# A nanobody at the strand and helix surface of a bacterial polyketide cyclase family protein

The starting design was a 122-residue nanobody set against several strands and a neighbouring helix of its target, a polyketide cyclase / dehydrase and lipid transport protein from Actinoalloteichus hymeniacidonis, or possibly one domain of it.

Target sequence: MSAVARVPALWMSEVGGHQTDVWVSAAKRMDGWRVRIEGGHLVAGIVSAEVFPADALELSTAVGSGGRLVVAGRHLGEHRAVRVDRPAYDLEIAMLAGGDLLGRWLVRPEFLATLAGLLRRAASALDAREATT

Starting design: QVQLVETGGGLVQAGGSLRLSCAASGNISTFLKMGWYRQAPGKQRELVAAIYRSGSLEYADSVQGRFTISRDNAKNAVYLQMNSLTPEDTAVYFCNAFVADPRDLDKVYSYWGQGTQVTVSS

Modelled complex:
Amino acid sequence: MSAVARVPALWMSEVGGHQTDVWVSAAKRMDGWRVRIEGGHLVAGIVSAEVFPADALELSTAVGSGGRLVVAGRHLGEHRAVRVDRPAYDLEIAMLAGGDLLGRWLVRPEFLATLAGLLRRAASALDAREATT
Amino acid sequence: QVQLVETGGGLVQAGGSLRLSCAASGNISTFLKMGWYRQAPGKQRELVAAIYRSGSLEYADSVQGRFTISRDNAKNAVYLQMNSLTPEDTAVYFCNAFVADPRDLDKVYSYWGQGTQVTVSS
């Protein structure tokens, strides 16, 4: 496993937030590499989604610009969507399955450049490895 | 509501080729992904190929190298070129779209076509 990189985040429930992290890492699958995005969740422990490197780069751009974006991904063969949005001060990340919200995290503005960098690095490191084969 | 209509199925001899088409209502350039699934009698529906909004491609191991998925945004359609067909490819093929509600991005839906029969004779 590659080194796990993270930013602080607030997992949001109906009754309030819980301090946790959002992690970004490279994930190898049988058919190639993915970028894994994970959020801490008081009940589930961790909620994860894997996206293609190209989609992670789009997420990185959206995180850096404060834009709104949804991309498709997977976890353990199941379809998931990852949404980023900045409706107010904090960046919001959501993970969805079949129309169900699996988790929602808030990332403070001072960590957005770091988060965008983590997404870009994870996607680009995989490209560099594939280029040397 | 998104409607998907498959065409191009039929009977073909082993070793032959077929091209499936899926016409969509709604603008496919905004869909999160589109793809093809198949279901043989008595079996579960399985992924064949998918194309993501970003252009990334996904194929089942059993069709890798033989099938090619493509998208034409101008014609608002997705295609599946199937080469080197074998009787094991016999199934009903379904077009699928994974779409975010433009008014509420927390709502994501799957839409399915009616299916088109592909039969590969030995």

Structures and binding effects alike were computed, not measured, and may be mistaken. Numbering is sequential along each chain, with no antibody scheme.

In the binder's CDR1, Leu32 rested on target Val70, while Lys33 hydrogen-bonded to target His79, as did framework Tyr37. In CDR2, Tyr52 and Ser56 lay against target Phe52, Arg53 and Ser54 met the acidic target helix at Glu58 and Asp55, and the binder's own Glu58 paired with target Arg74. CDR3 placed Phe98 on target Ala72 and His79, and Leu105 and Asp106 beside target Arg83. This design served as the initial running best.

## CDR3 and CDR1 over the strands

The variant changing aspartate 104 to serine was predicted to bind about as well as the running best. Neither side chain held a steady contact with the target, which probably explains why losing the charge mattered little, although nearby contacts shifted. The starting design was retained.

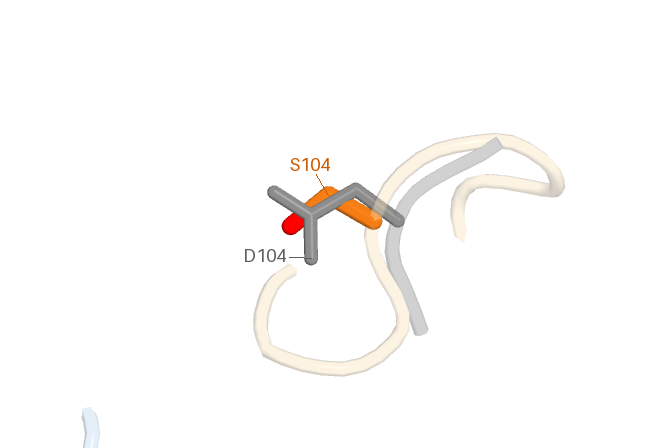
Aspartate 104 to serine, with the old side chain gray and the new one orange; target residues, blue in close-ups, are too distant to appear. Dashes in these pictures mark polar contacts in a single prediction; the text goes by what most predictions agree on, which may be fewer bonds.

Changing lysine 33 to serine, phenylalanine 98 to methionine, alanine 100 to valine and aspartate 104 to serine gave tighter predicted binding. Ser33 gave up the hydrogen bond to target His79 but removed a positive charge from beside target Arg74, and Val100 added hydrophobic contact with target Val70. Met98 still touched target His79 but left Ala72. Reduced repulsion and added packing were plausible causes, though neither was isolated. All four changes were carried forward.

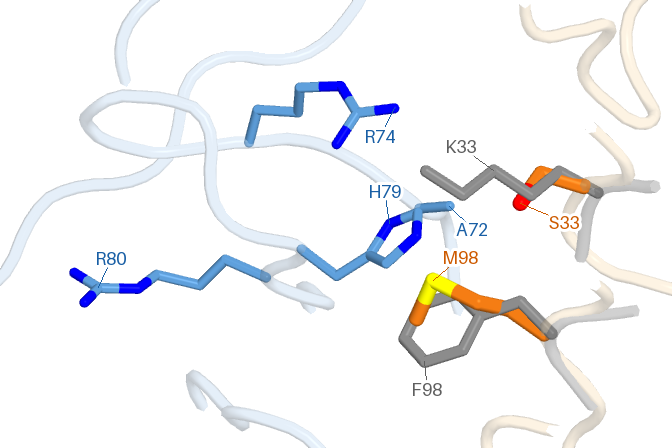
Lysine 33 to serine and phenylalanine 98 to methionine, with target Ala72, Arg74 and His79.

## CDR2 at the acidic helix

Changing serine 54 to threonine and serine 56 to proline was expected to leave a much weaker binder. Thr54 kept the hydrogen bond to target Asp55 and Pro56 stayed on target Phe52, but binder Arg53 lost its bond to the target Val70 backbone. A branched residue and a rigid one may together have distorted the loop.

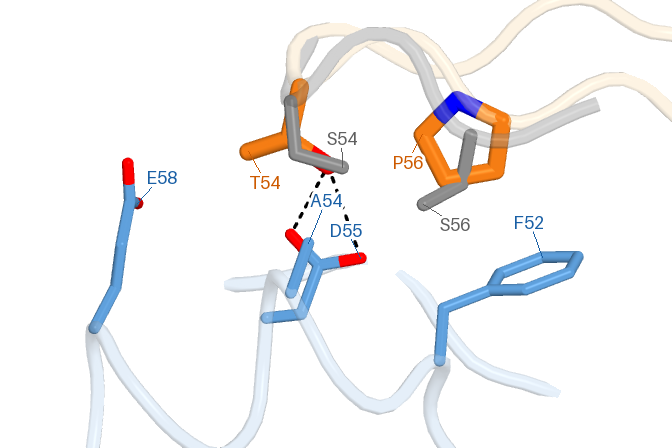
Serine 54 to threonine and serine 56 to proline, with target Phe52, Asp55 and Glu58.

A variant combining tyrosine 52 to asparagine, serine 54 to leucine, serine 56 to aspartate and leucine 57 to lysine was modelled as a severely compromised binder. It could not be placed reliably, so its contacts were unknown. The changes removed both the ring that lay on target Phe52 and the hydroxyl that bonded to target Asp55.

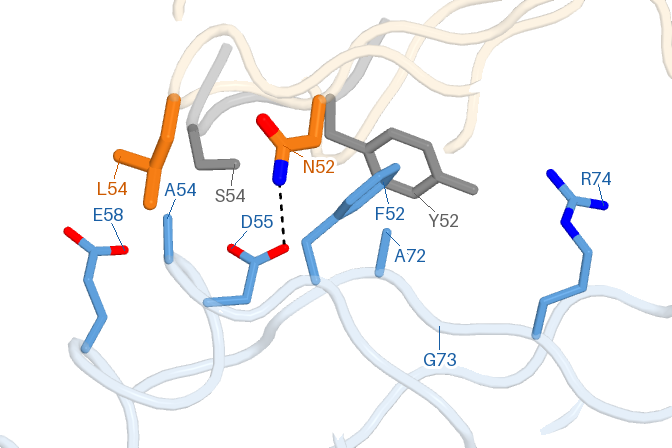
Tyrosine 52 to asparagine and serine 54 to leucine, with target Phe52, Asp55 and Ala72.

## The two flanks, at target Arg83 and the helix

Changing leucine 105 to tryptophan and valine 108 to threonine tightened predicted binding. The broad indole kept leucine's contacts with target Arg68, Val70 and Arg83 and also reached Leu69. Where valine had only grazed the surface, Thr108 hydrogen-bonded to the backbone of target Gly98 through both its hydroxyl and its main chain. Either change could have supplied the gain, and both entered the running best.

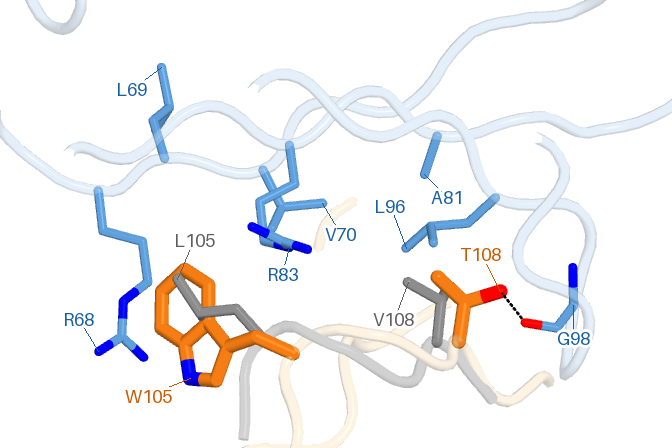
Leucine 105 to tryptophan and valine 108 to threonine, with target Leu69, Val70, Arg83 and Gly98.

Changing serine 54 to arginine left the binder far weaker in prediction. Arginine formed a salt bridge with target Glu58 but abandoned serine's contact with target Ala54 and its hydrogen bond to Asp55. A complementary charge apparently could not replace the close fit of a small residue.

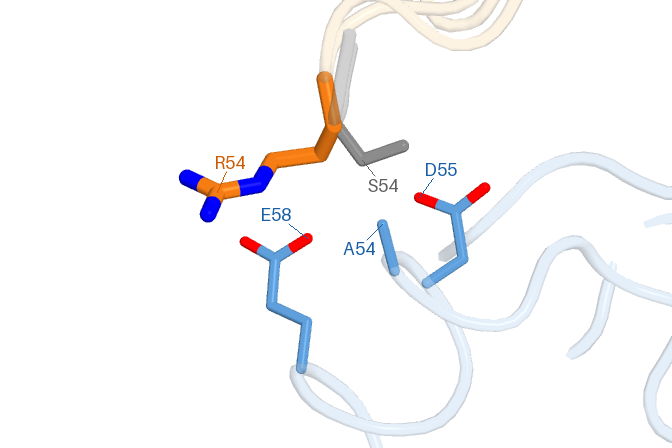
Serine 54 to arginine, with target Ala54, Asp55 and Glu58.

The variant with glutamate 58 to tyrosine and tryptophan 105 to glutamate was computed to be greatly impaired, and no dependable arrangement emerged. One change removed the acid that paired with target Arg74. The other put a charge in place of the ring covering target Leu69 and Val70, a loss that the nearby target arginines may not have offset.

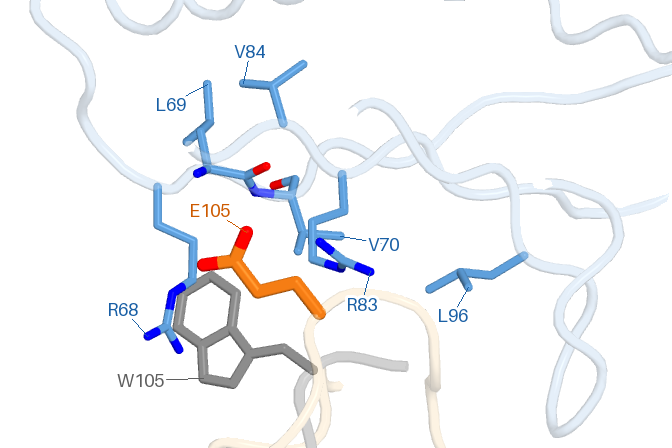
Tryptophan 105 to glutamate, laid onto the earlier design's pose, with target Arg68, Leu69, Val70 and Arg83.

Aspartate 106 to glycine was predicted to bind more loosely than the running best. The salt bridge to target Arg83 disappeared, along with backbone hydrogen bonds from binder Trp105 to that arginine and from binder Thr108 to target Gly98. Glycine's flexibility may have unsettled this stretch of CDR3.

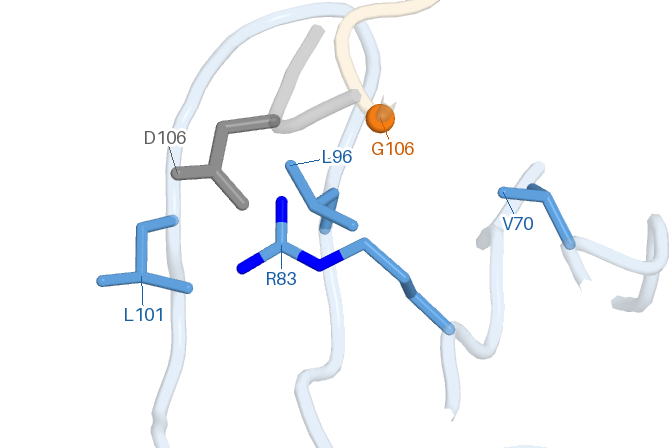
Aspartate 106 to glycine, with target Val70, Arg83 and Leu96.

Tyrosine 52 to asparagine, made alone, was expected to weaken binding greatly. Asparagine found a hydrogen bond to target Asp55 but lost the ring's packing against target Phe52 and Ala72. This nonpolar patch seemed to need cover more than the helix needed another polar partner.

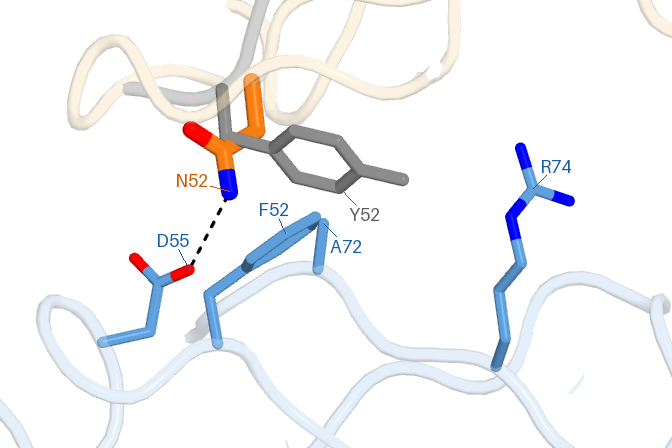
Tyrosine 52 to asparagine, with target Phe52, Asp55 and Ala72.

The aspartate 106 to glutamate variant behaved in prediction as a poorer binder. Despite the conserved charge, the salt bridge to target Arg83 was lost, and binder Trp105 no longer lay against that arginine. One extra methylene probably put the carboxylate out of position.

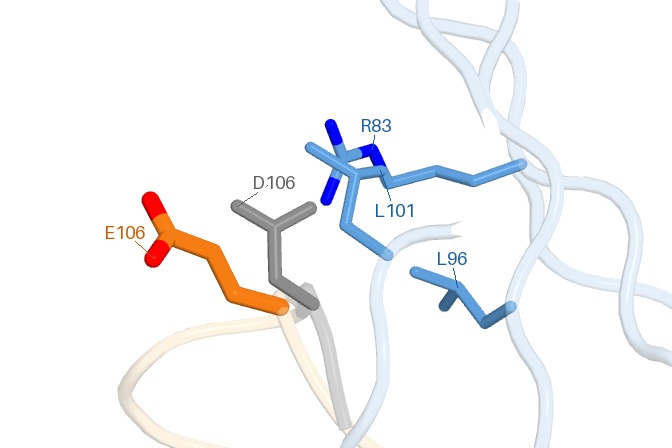
Aspartate 106 to glutamate, with target Arg83, Leu96 and Leu101.

## The central strands and their borders

Leucine 32 to tyrosine gave far looser predicted binding. Leucine had rested on target Val70, whereas the variant had no trustworthy placement. A longer, rigid side chain with a polar tip may not have fitted against the strand.

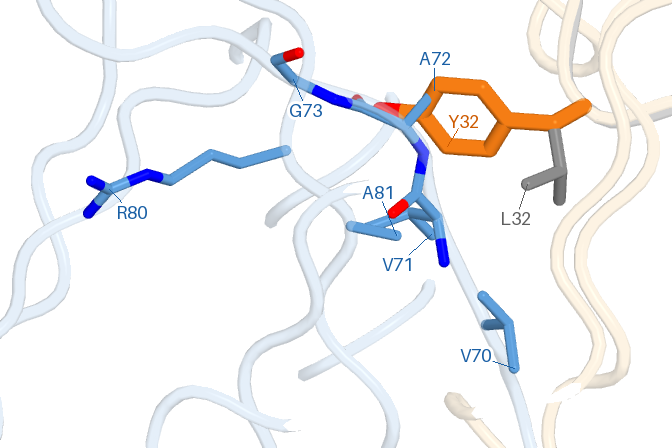
Leucine 32 to tyrosine, laid onto the earlier design's pose, with target Val70, Ala72 and Ala81.

Valine 100 to arginine was expected to produce a much weaker binder. Valine had also touched target Val70, and the new complex could not be modelled with confidence. A long cation was presumably ill suited to a hydrophobic spot on an arginine-rich face.

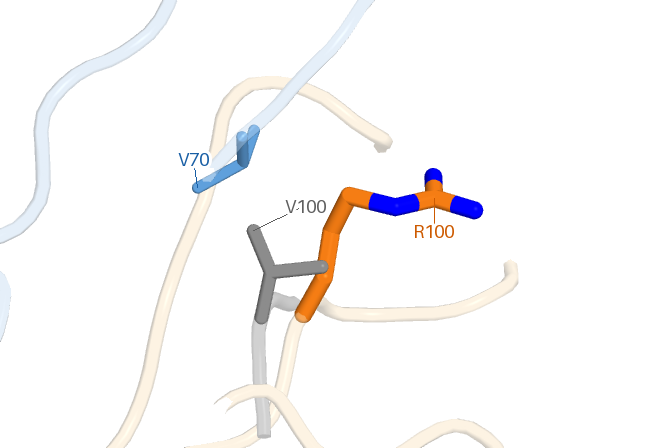
Valine 100 to arginine, with target Val70.

A variant carrying leucine 32 to phenylalanine, serine 54 to threonine, leucine 57 to asparagine and methionine 98 to alanine was predicted to be badly compromised. The replaced residues had engaged target Val70, Ala54, Asp55 and His79, with binder Leu57 only marginally involved. The new binding mode was uncertain, and contacts could not apportion the loss.

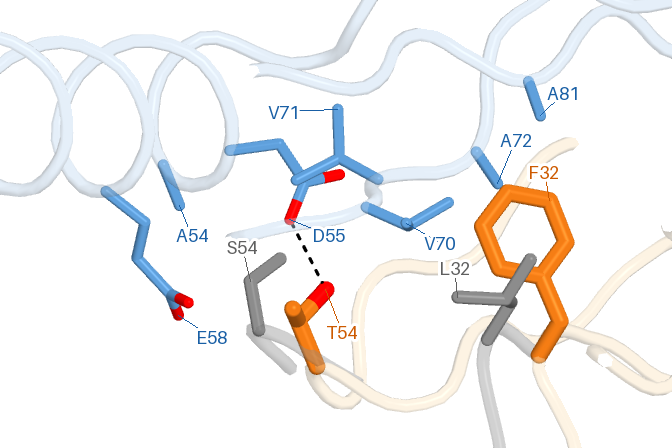
Leucine 32 to phenylalanine and serine 54 to threonine, with target Ala54, Asp55, Val70 and Ala72.

Serine 54 to histidine with tryptophan 105 to isoleucine loosened computed binding considerably and yielded no convincing placement. Histidine added bulk beside target Asp55, while isoleucine offered less surface to target Arg68, Leu69, Val70 and Arg83. Either could have been responsible.

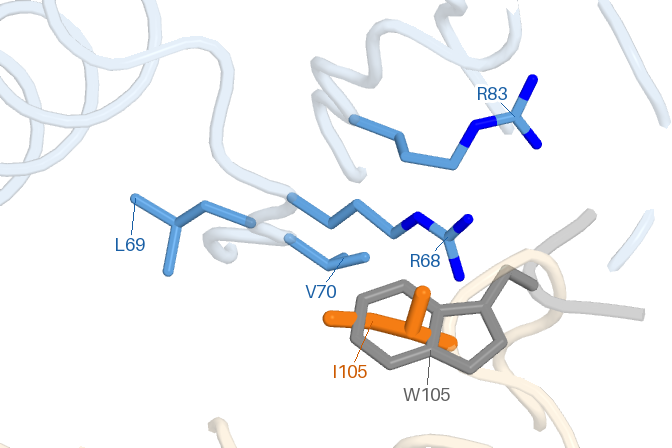
Tryptophan 105 to isoleucine, with target Arg68, Leu69, Val70 and Arg83.

Changing methionine 98 to phenylalanine was predicted to leave a far stronger binder. Methionine had lain on target His79 alone, whereas the restored ring also covered target Ala72 and Ala81. Target His79 lost its hydrogen bond to binder Tyr37 but gained one to Ser33, along with contact from Tyr52. The flat ring probably filled this site better, suggesting that the earlier four-change variant had improved despite its methionine. This variant became the running best.

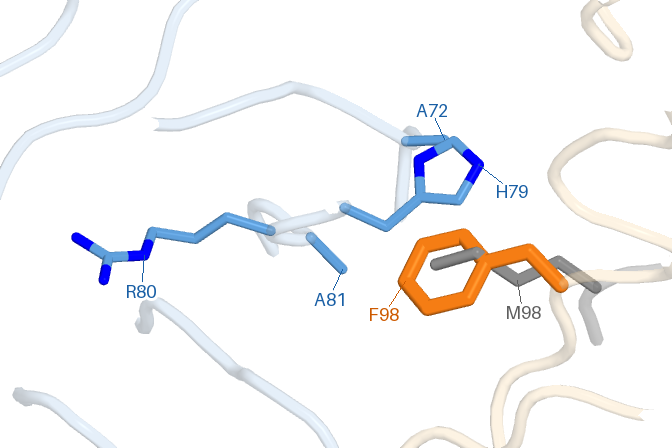
Methionine 98 to phenylalanine, with target Ala72, His79 and Ala81.

The variant with serine 54 to tryptophan and serine 56 to tyrosine was modelled as a much poorer binder. Tyr56 lay on target Phe52 and Ala54, but Trp54 merely brushed target Asp55, and binder Arg53 lost its bond to the target Val70 backbone. The added bulk may have displaced CDR2.

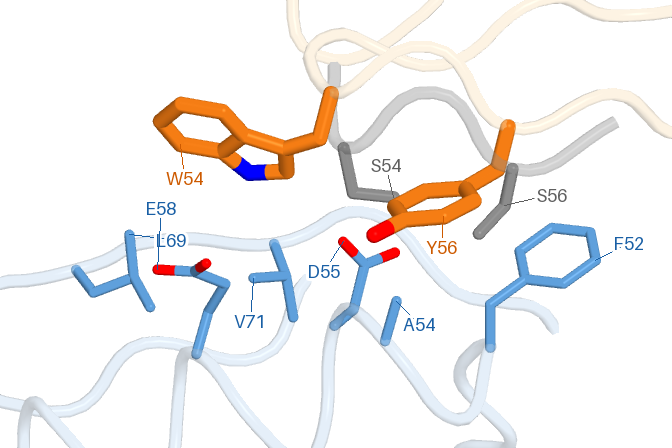
Serine 54 to tryptophan and serine 56 to tyrosine, with target Phe52, Ala54 and Asp55.

## The interface as a whole

The best design overall was the variant that restored Phe98, and it was predicted to bind far better than the start, with a confidently modelled interface. It retained lysine 33 to serine, alanine 100 to valine, aspartate 104 to serine, leucine 105 to tryptophan and valine 108 to threonine.

Final design: QVQLVETGGGLVQAGGSLRLSCAASGNISTFLSMGWYRQAPGKQRELVAAIYRSGSLEYADSVQGRFTISRDNAKNAVYLQMNSLTPEDTAVYFCNAFVVDPRSWDKTYSYWGQGTQVTVSS

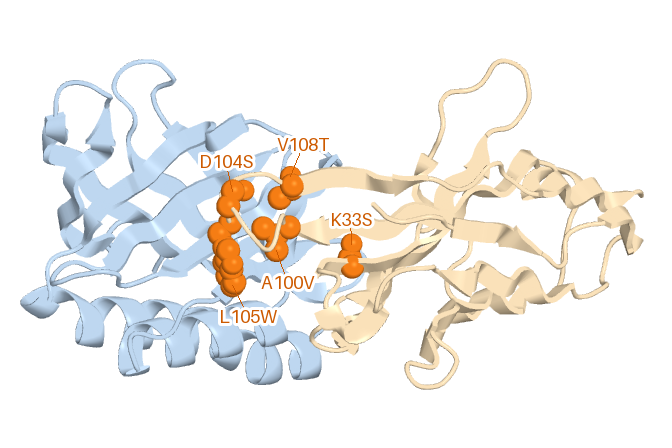
The final complex, with the target pale blue, the binder pale orange and side chains differing from the start as orange spheres.

The predictions favored fitted hydrophobic cover of target Phe52, Val70, Ala72 and Ala81. Single changes supported aromatic Tyr52 and Phe98 and aliphatic Leu32 and Val100 in the binder. Trp105 over the strands, Thr108 at target Gly98 and an uncharged Ser33 near target Arg74 were favored too, but only in combinations. Among the binder's polar residues, small Ser54 suited the helix, Arg53 held the target backbone and Glu58 paired with target Arg74. Asp106 was preferred to glycine or glutamate, although its salt bridge was not among the final model's contacts.

The predictions argued against enlarging binder position 54, trading the rings at 52 and 98 for asparagine and methionine, or placing tyrosine at 32 or arginine at 100. At this surface, they favored preserving a close fit over gaining a new hydrogen bond or salt bridge at its expense.